# Side chains at a minibinder–phosphatase interface

Our target is a protein-tyrosine-phosphatase from Bacillales.

Target sequence: MADNKKTKVLFVCLGNICRSPMAEAVLRHKAEEQGLGGIVEAGSCGTGDWHLGHSPHEGTRRMLDAAGISCQGMISTLVSRQALEQADYIVCMDEKNEQDVRELLREWSIEPDGELLRFMELLPGQERAGVPDPYYTGDFEETFRLVNVGCDRLLSLIKNDQARLAGHARV

Starting minibinder sequence: HHLTQAERDEATYLSKHIGRLRKQIGRLQRRIARSRAIEASGRASAGEKARAREDRLADQVKLERAQIKLADTIRELEAIL

Predicted structure:
Amino acid sequence: MADNKKTKVLFVCLGNICRSPMAEAVLRHKAEEQGLGGIVEAGSCGTGDWHLGHSPHEGTRRMLDAAGISCQGMISTLVSRQALEQADYIVCMDEKNEQDVRELLREWSIEPDGELLRFMELLPGQERAGVPDPYYTGDFEETFRLVNVGCDRLLSLIKNDQARLAGHARV
Amino acid sequence: HHLTQAERDEATYLSKHIGRLRKQIGRLQRRIARSRAIEASGRASAGEKARAREDRLADQVKLERAQIKLADTIRELEAIL
């Protein structure tokens, strides 16, 4: 195992055009802004196949553009065995996404390396089962607000983990 | 003594993180045990044993890292309480 291995974060939602690509782009952007692009690798995928190959939804693109965040080249992909096996964090955008991922892990006999969590666990005190799906609600601003705050917490978690491991290595 | 709302929220977050780390550690321990069984198997090929050894060594590094994170996260929670 290489000493400079990136932390791999996989965001999972239903269609991979609204919530999970937004989270991927936001986390990647924040990591790059803090000089952490060499230690964080963000990706996303969907549990459903209706939107495979499509770019992020126009509402998602609008929110990202307004924030100066690129999603160029991103396309919807289906969750894969390899993605689940390789992730250090599997971050499910809602409870249904988490159920689907756990079922795939069972069906494929994968014991993942990393942590499996729901996105809203990153936002204690905001008691919700999941990040609202703007595909159905139409409210991309609310989804972006939650994603933005949750990605801040997730990046802090990753930074703290890296600092702990570096401190241990000096022993 | 009273915790602020921010301190209660952070303690909740740390408690959930501790739970996830314990689950991760359990999975790694089971994977390591399975790899050791393959390495000791009379039926496994030399190639299978070599792959199992590589997997076990990688998982042992991951386990140590997870255990360090767990210990630190527990100390962070204790510092709030």

All the structures and outcomes we discuss are computed predictions, with no measured affinity behind them.

## The target's acidic loop and helical arginines

We begin with R27E, on the binder's first helix. R27 rests against the target's loop residues E111 and P112, and hydrogen-bonds to the backbone of P112 and G114. The mutation is predicted to impair binding. The mutant cannot be placed reliably, but glutamate cannot donate those hydrogen bonds, and the acidic loop probably repels it.

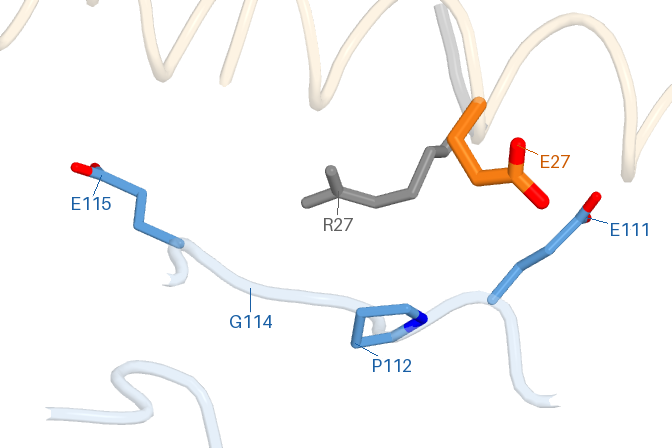
R27E overlaid on the earlier pose, with the old side chain gray, the new one orange, and target residues E111, P112, G114 and E115 blue. Only one of the repeated predictions is pictured each time, with dashes for its possible hydrogen bonds; only those that persist from model to model count as bonds in the text.

On the second helix, E76Q replaces a glutamate that forms a salt bridge with target R164. Predicted binding is essentially unchanged, so the starting design remains the current lead. Where the glutamine sits is uncertain, but this charge seems to contribute little here.

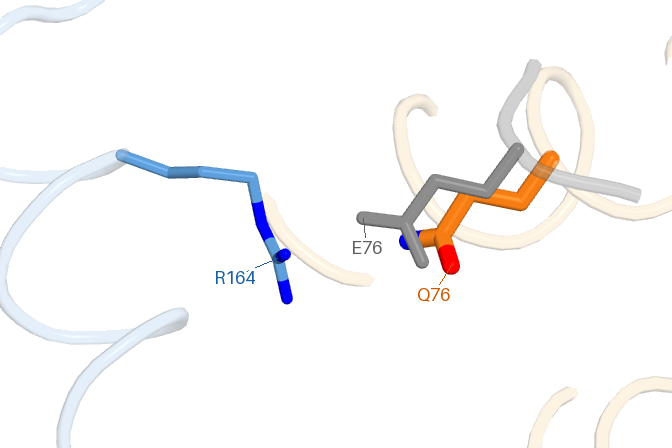
E76Q beside target R164.

Now take E10D with K69N. Binder E10 pairs with target R153, while binder K69 lies against target D161 in another salt bridge. Together the mutations are predicted to diminish binding. We have no dependable geometry; both shorter side chains may fall short of their partners, and we cannot separate their effects.

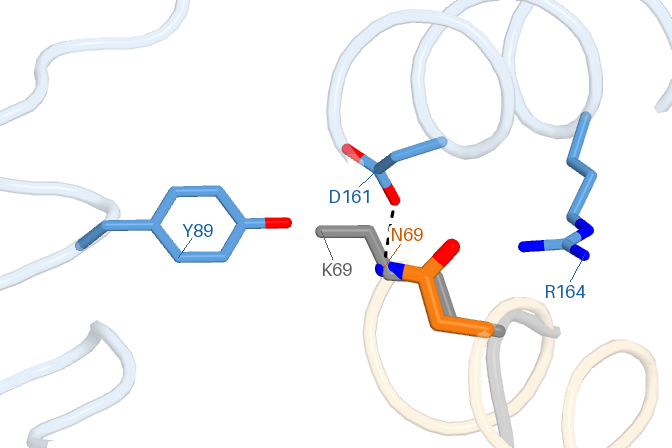
K69N with target Y89, D161 and R164.

K62R alters a second-helix lysine that leans on target D113 and pairs with its charge. This swap is predicted to impair binding. The mutant's placement is unresolved, and since the charge is retained, the contacts offer no clear explanation.

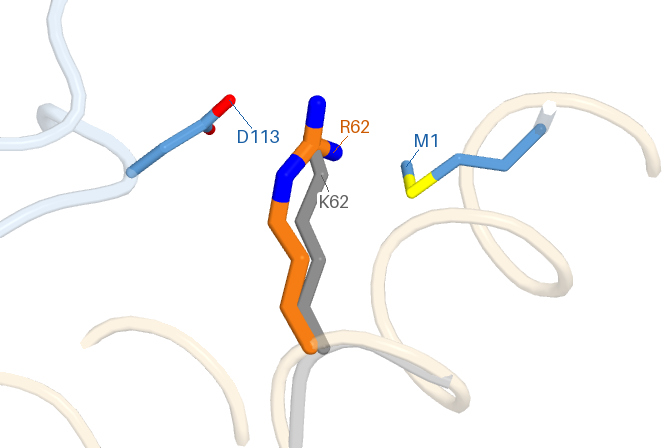
K62R superimposed on the earlier pose, with target M1 and D113.

## Around the target's strand and neighboring helices

The next mutant combines D9M and H17V on the first helix. D9 touches target P124 and G125; H17 hydrogen-bonds to target E115 and touches L157. The pair is predicted to diminish binding, and no reliable arrangement emerges. Valine's inability to keep that hydrogen bond may matter, though methionine could also be responsible.

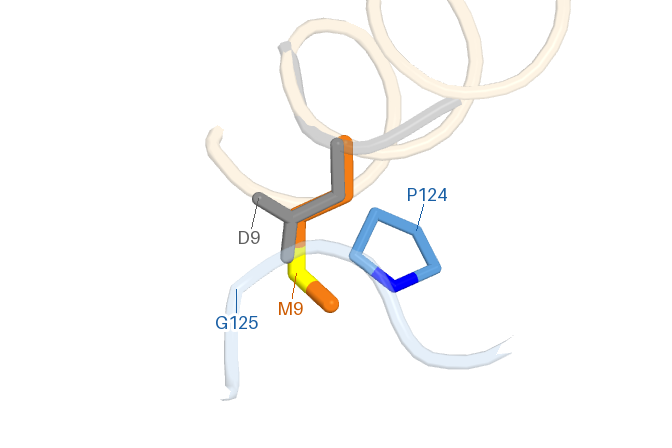
D9M set onto the earlier pose, near target P124 and G125.

What about R20K? Binder R20 lies across the target's strand at E115 and L117, forming salt bridges with E115 and E121. Lysine is predicted to impair binding. Its contacts are uncertain, but its single amino group probably spans two carboxylates less well than arginine's broad guanidinium.

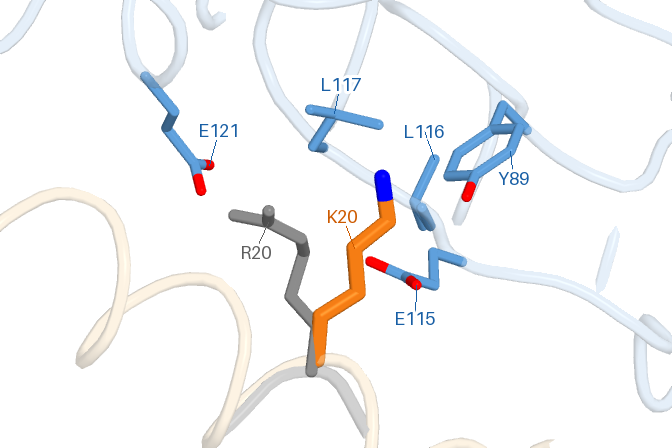
R20K overlaid on the earlier pose, with target Y89, E115, L116, L117 and E121.

One turn along, Q24Y replaces a glutamine that hydrogen-bonds to the backbone of target D113 and touches G114. The prediction is diminished binding, without a trustworthy pose. A rigid aromatic ring may fit poorly where a slender amide meets the backbone.

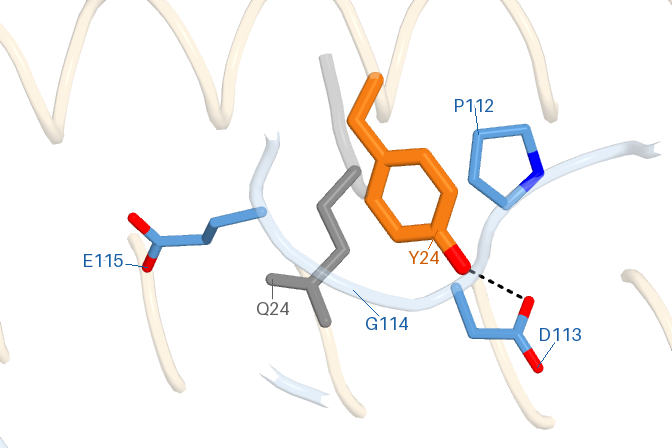
Q24Y beside target P112, D113, G114 and E115.

On the second helix, we pair A50E with D72E. A50 has no consistent target partner, whereas D72 sits against target R164 in a salt bridge. This combination is predicted to impair binding. The new contacts are unresolved; a longer acid might misalign the bridge, but we cannot exclude an effect of A50E.

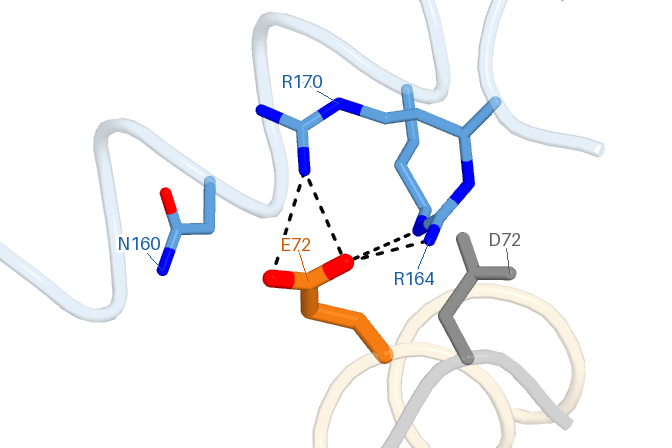
D72E with target N160, R164 and R170.

Consider H17K, at the histidine that hydrogen-bonds to target E115 and touches L157. This mutation is predicted to improve binding, and the mutant becomes the current lead. K17 keeps the L157 contact and forms salt bridges with target E115 and D161, while binder K16 gains contact with target E121. A flexible positive side chain reaching both acids plausibly outweighs the nearby like charge of target R164. Valine could offer neither bridge.

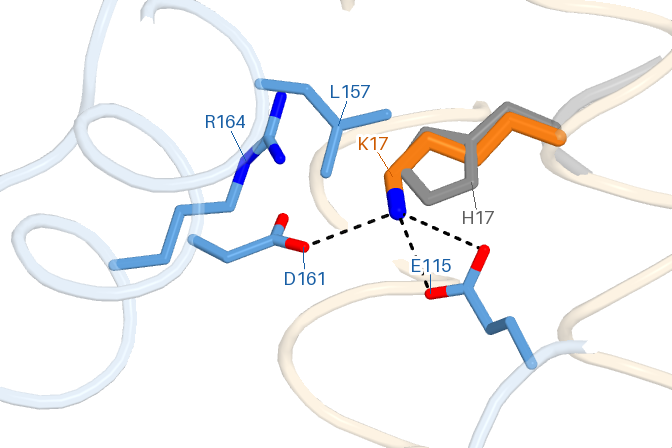
H17K among target E115, L157, D161 and R164.

## Charged contacts flanking the strand

With K17 in place, E10S removes the binder's acidic partner for target R153. It is predicted to diminish binding sharply. We get no reliable pose, but a short, neutral serine presumably cannot replace that salt bridge.

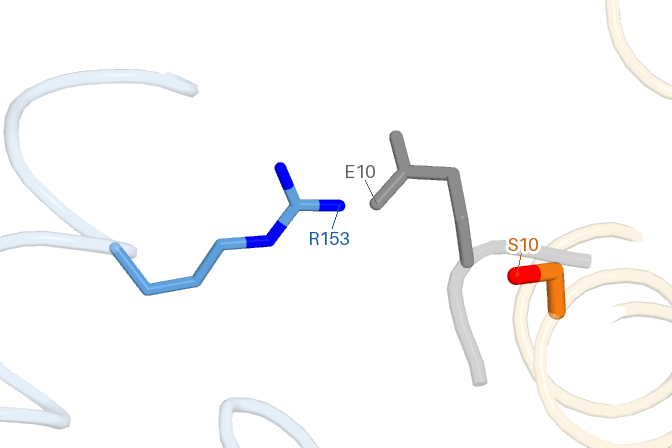
E10S beside target R153.

Next come R30E and E76M together. In the current lead, R30 forms a salt bridge with target E111, and E76 with target R164. The pair is predicted to impair binding severely, leaving the geometry uncertain. Repulsion between binder E30 and target E111 is plausible, especially as E76Q was tolerated earlier, but methionine's effect is not isolated.

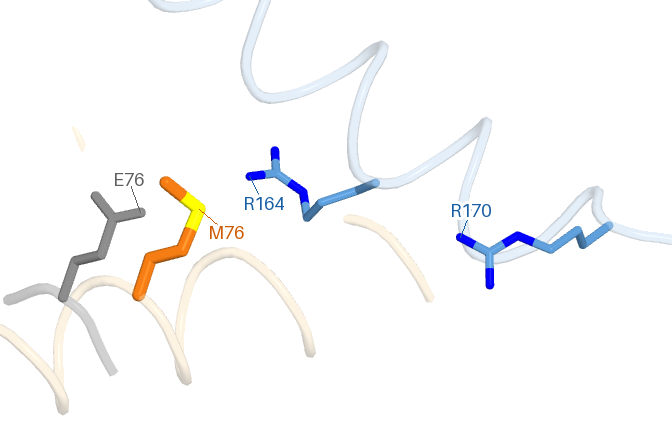
E76M with target R164 and R170.

R27L returns us to the arginine that touches target E111 and P112 and hydrogen-bonds to the loop's backbone. Leucine is predicted to diminish binding greatly, and its placement is unclear. Both an acidic and a hydrophobic replacement fare poorly, which suggests that arginine's hydrogen bonds and positive charge matter.

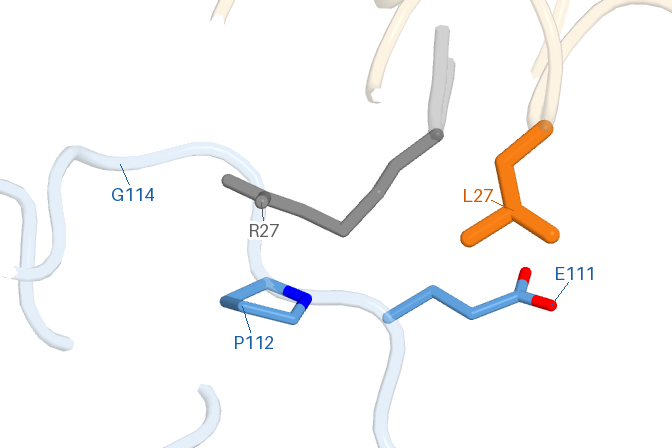
R27L near target E111, P112 and G114.

Now we combine E10R and K69G. E10 pairs with target R153, and K69 at this stage simply rests against target D161. The prediction is strongly impaired binding, with no settled arrangement. Facing arginines could repel, while glycine gives up packing and may loosen the helix; either or both could account for the loss.

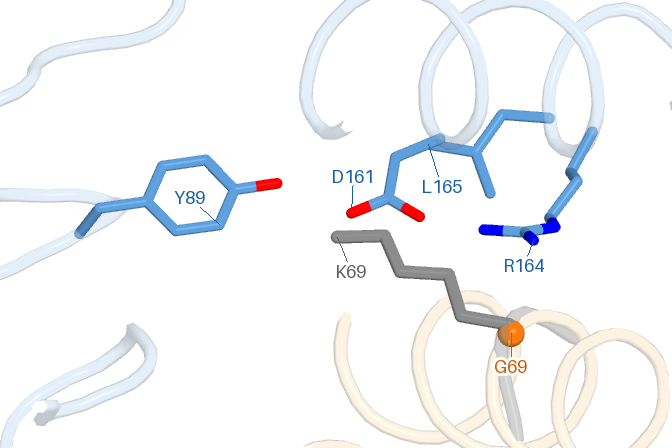
K69G superimposed on the earlier pose, with target Y89, D161, R164 and L165.

## Along the binder's first helix

K16L changes a lysine that touches target E121 and sits near the positive charge of target R118. Leucine is predicted to boost binding, and we carry it forward. L16 still touches E121, although binder K17 loses its contact with target L157. The likely benefit is relief from repulsion while local packing is preserved.

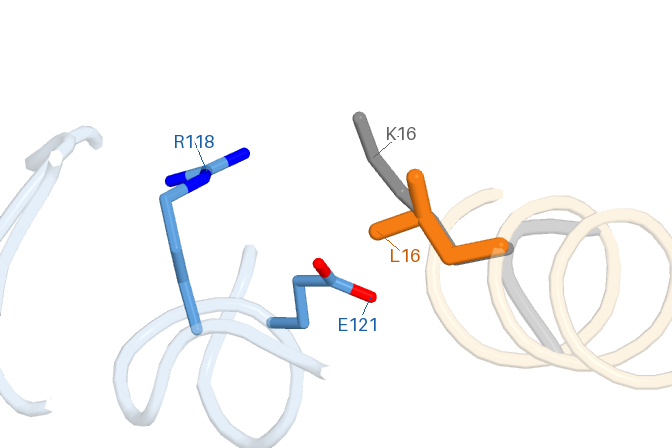
K16L with target R118 and E121.

Then comes L28F, at a leucine with no persistent target contact. The mutation is predicted to improve binding and joins the current lead. F28 lies against target D113, while binder Q24 loses contact with target G114. The larger ring probably reaches loop surface that leucine leaves uncovered.

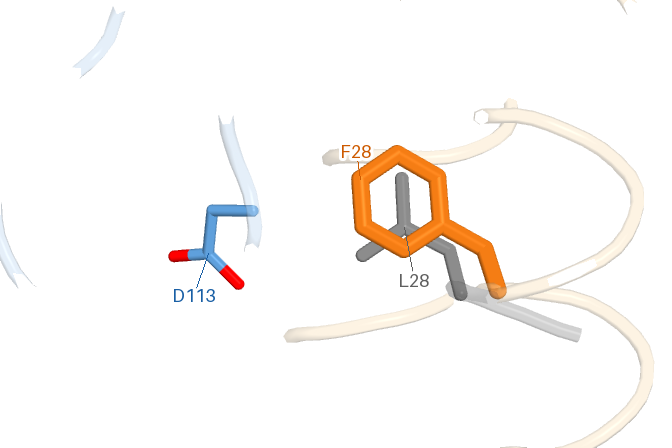
L28F beside target D113.

Suppose we introduce two tyrosines, R34Y and E64Y. R34 forms a salt bridge with target E111; E64, on the second helix, has no regular partner. This mutant is predicted to diminish binding substantially and cannot be positioned with confidence. Losing the bridge is a reasonable explanation, though E64Y may contribute.

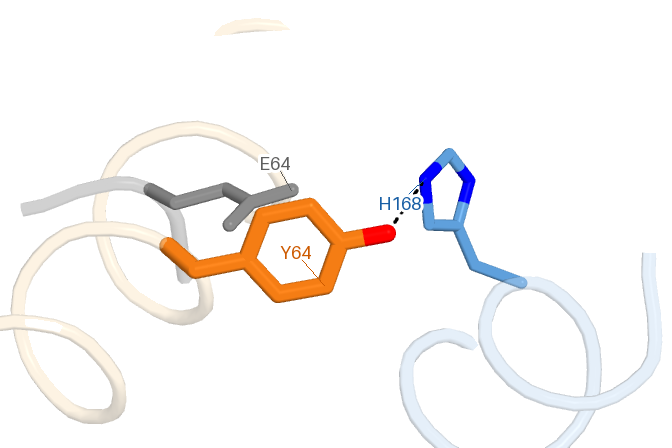
E64Y near target H168.

R20Q revisits the arginine that bridges target E115 and E121 and touches L117. It is predicted to impair binding heavily. The binder adopts a different pose, with Q20 hydrogen-bonding to target R102. Taken with R20K, this suggests that arginine's shape and charge together help hold the helix against the strand.

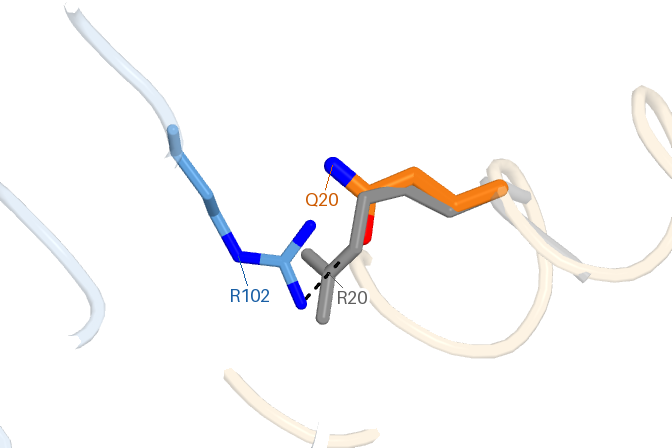
R20Q and target R102, with the earlier binder overlaid on the new pose.

We turn to K23E with T73V. K23 sits near the like charge of target R102, and T73, on the second helix, only grazes target R164. The pair is predicted to boost binding, and both mutations are kept. E23 forms a salt bridge with R102, V73 remains marginal, and binder K69 gains contact with R164. Turning repulsion into attraction is an appealing explanation, but neither mutation is tested alone.

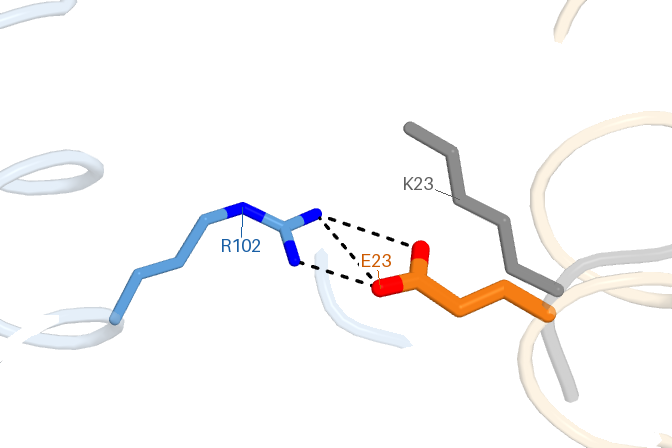
K23E beside target R102.

## The interface as a whole

The best design in this series carries K16L, H17K, K23E, L28F and T73V. Together they are predicted to improve binding greatly over the start, with a confidently modelled interface.

Final sequence: HHLTQAERDEATYLSLKIGRLREQIGRFQRRIARSRAIEASGRASAGEKARAREDRLADQVKLERAQIKLADVIRELEAIL

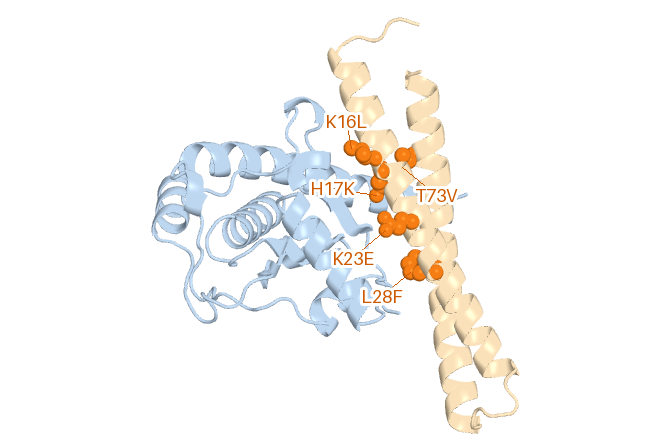
The final complex, with the target pale blue, the binder pale orange, and side chains that differ from the start as orange spheres.

So what does this target want? At its acidic loop, E111 to G114, the predictions favor positive charges and backbone hydrogen bonds. Single mutants support binder R27, Q24 and K62, while the case for R30, R31 and R34 rests on contacts or paired mutations. An aromatic F28 adds packing there.

Around the target's strand, the predictions favor binder K17 and R20, each reaching two acids, with a neutral leucine at 16. Facing target R153 and R102, they favor glutamates at binder positions 10 and, less certainly, 23. Binder Y13 and the second helix's R65, I68, K69 and D72 supply further modelled packing, while the charge at 76 appears less important.

The predictions argue against reversing charges in established salt bridges, shortening E10, or putting tyrosine at binder position 24. They also discourage treating lysine and arginine as interchangeable: they favor arginine at binder position 20 and lysine at 62.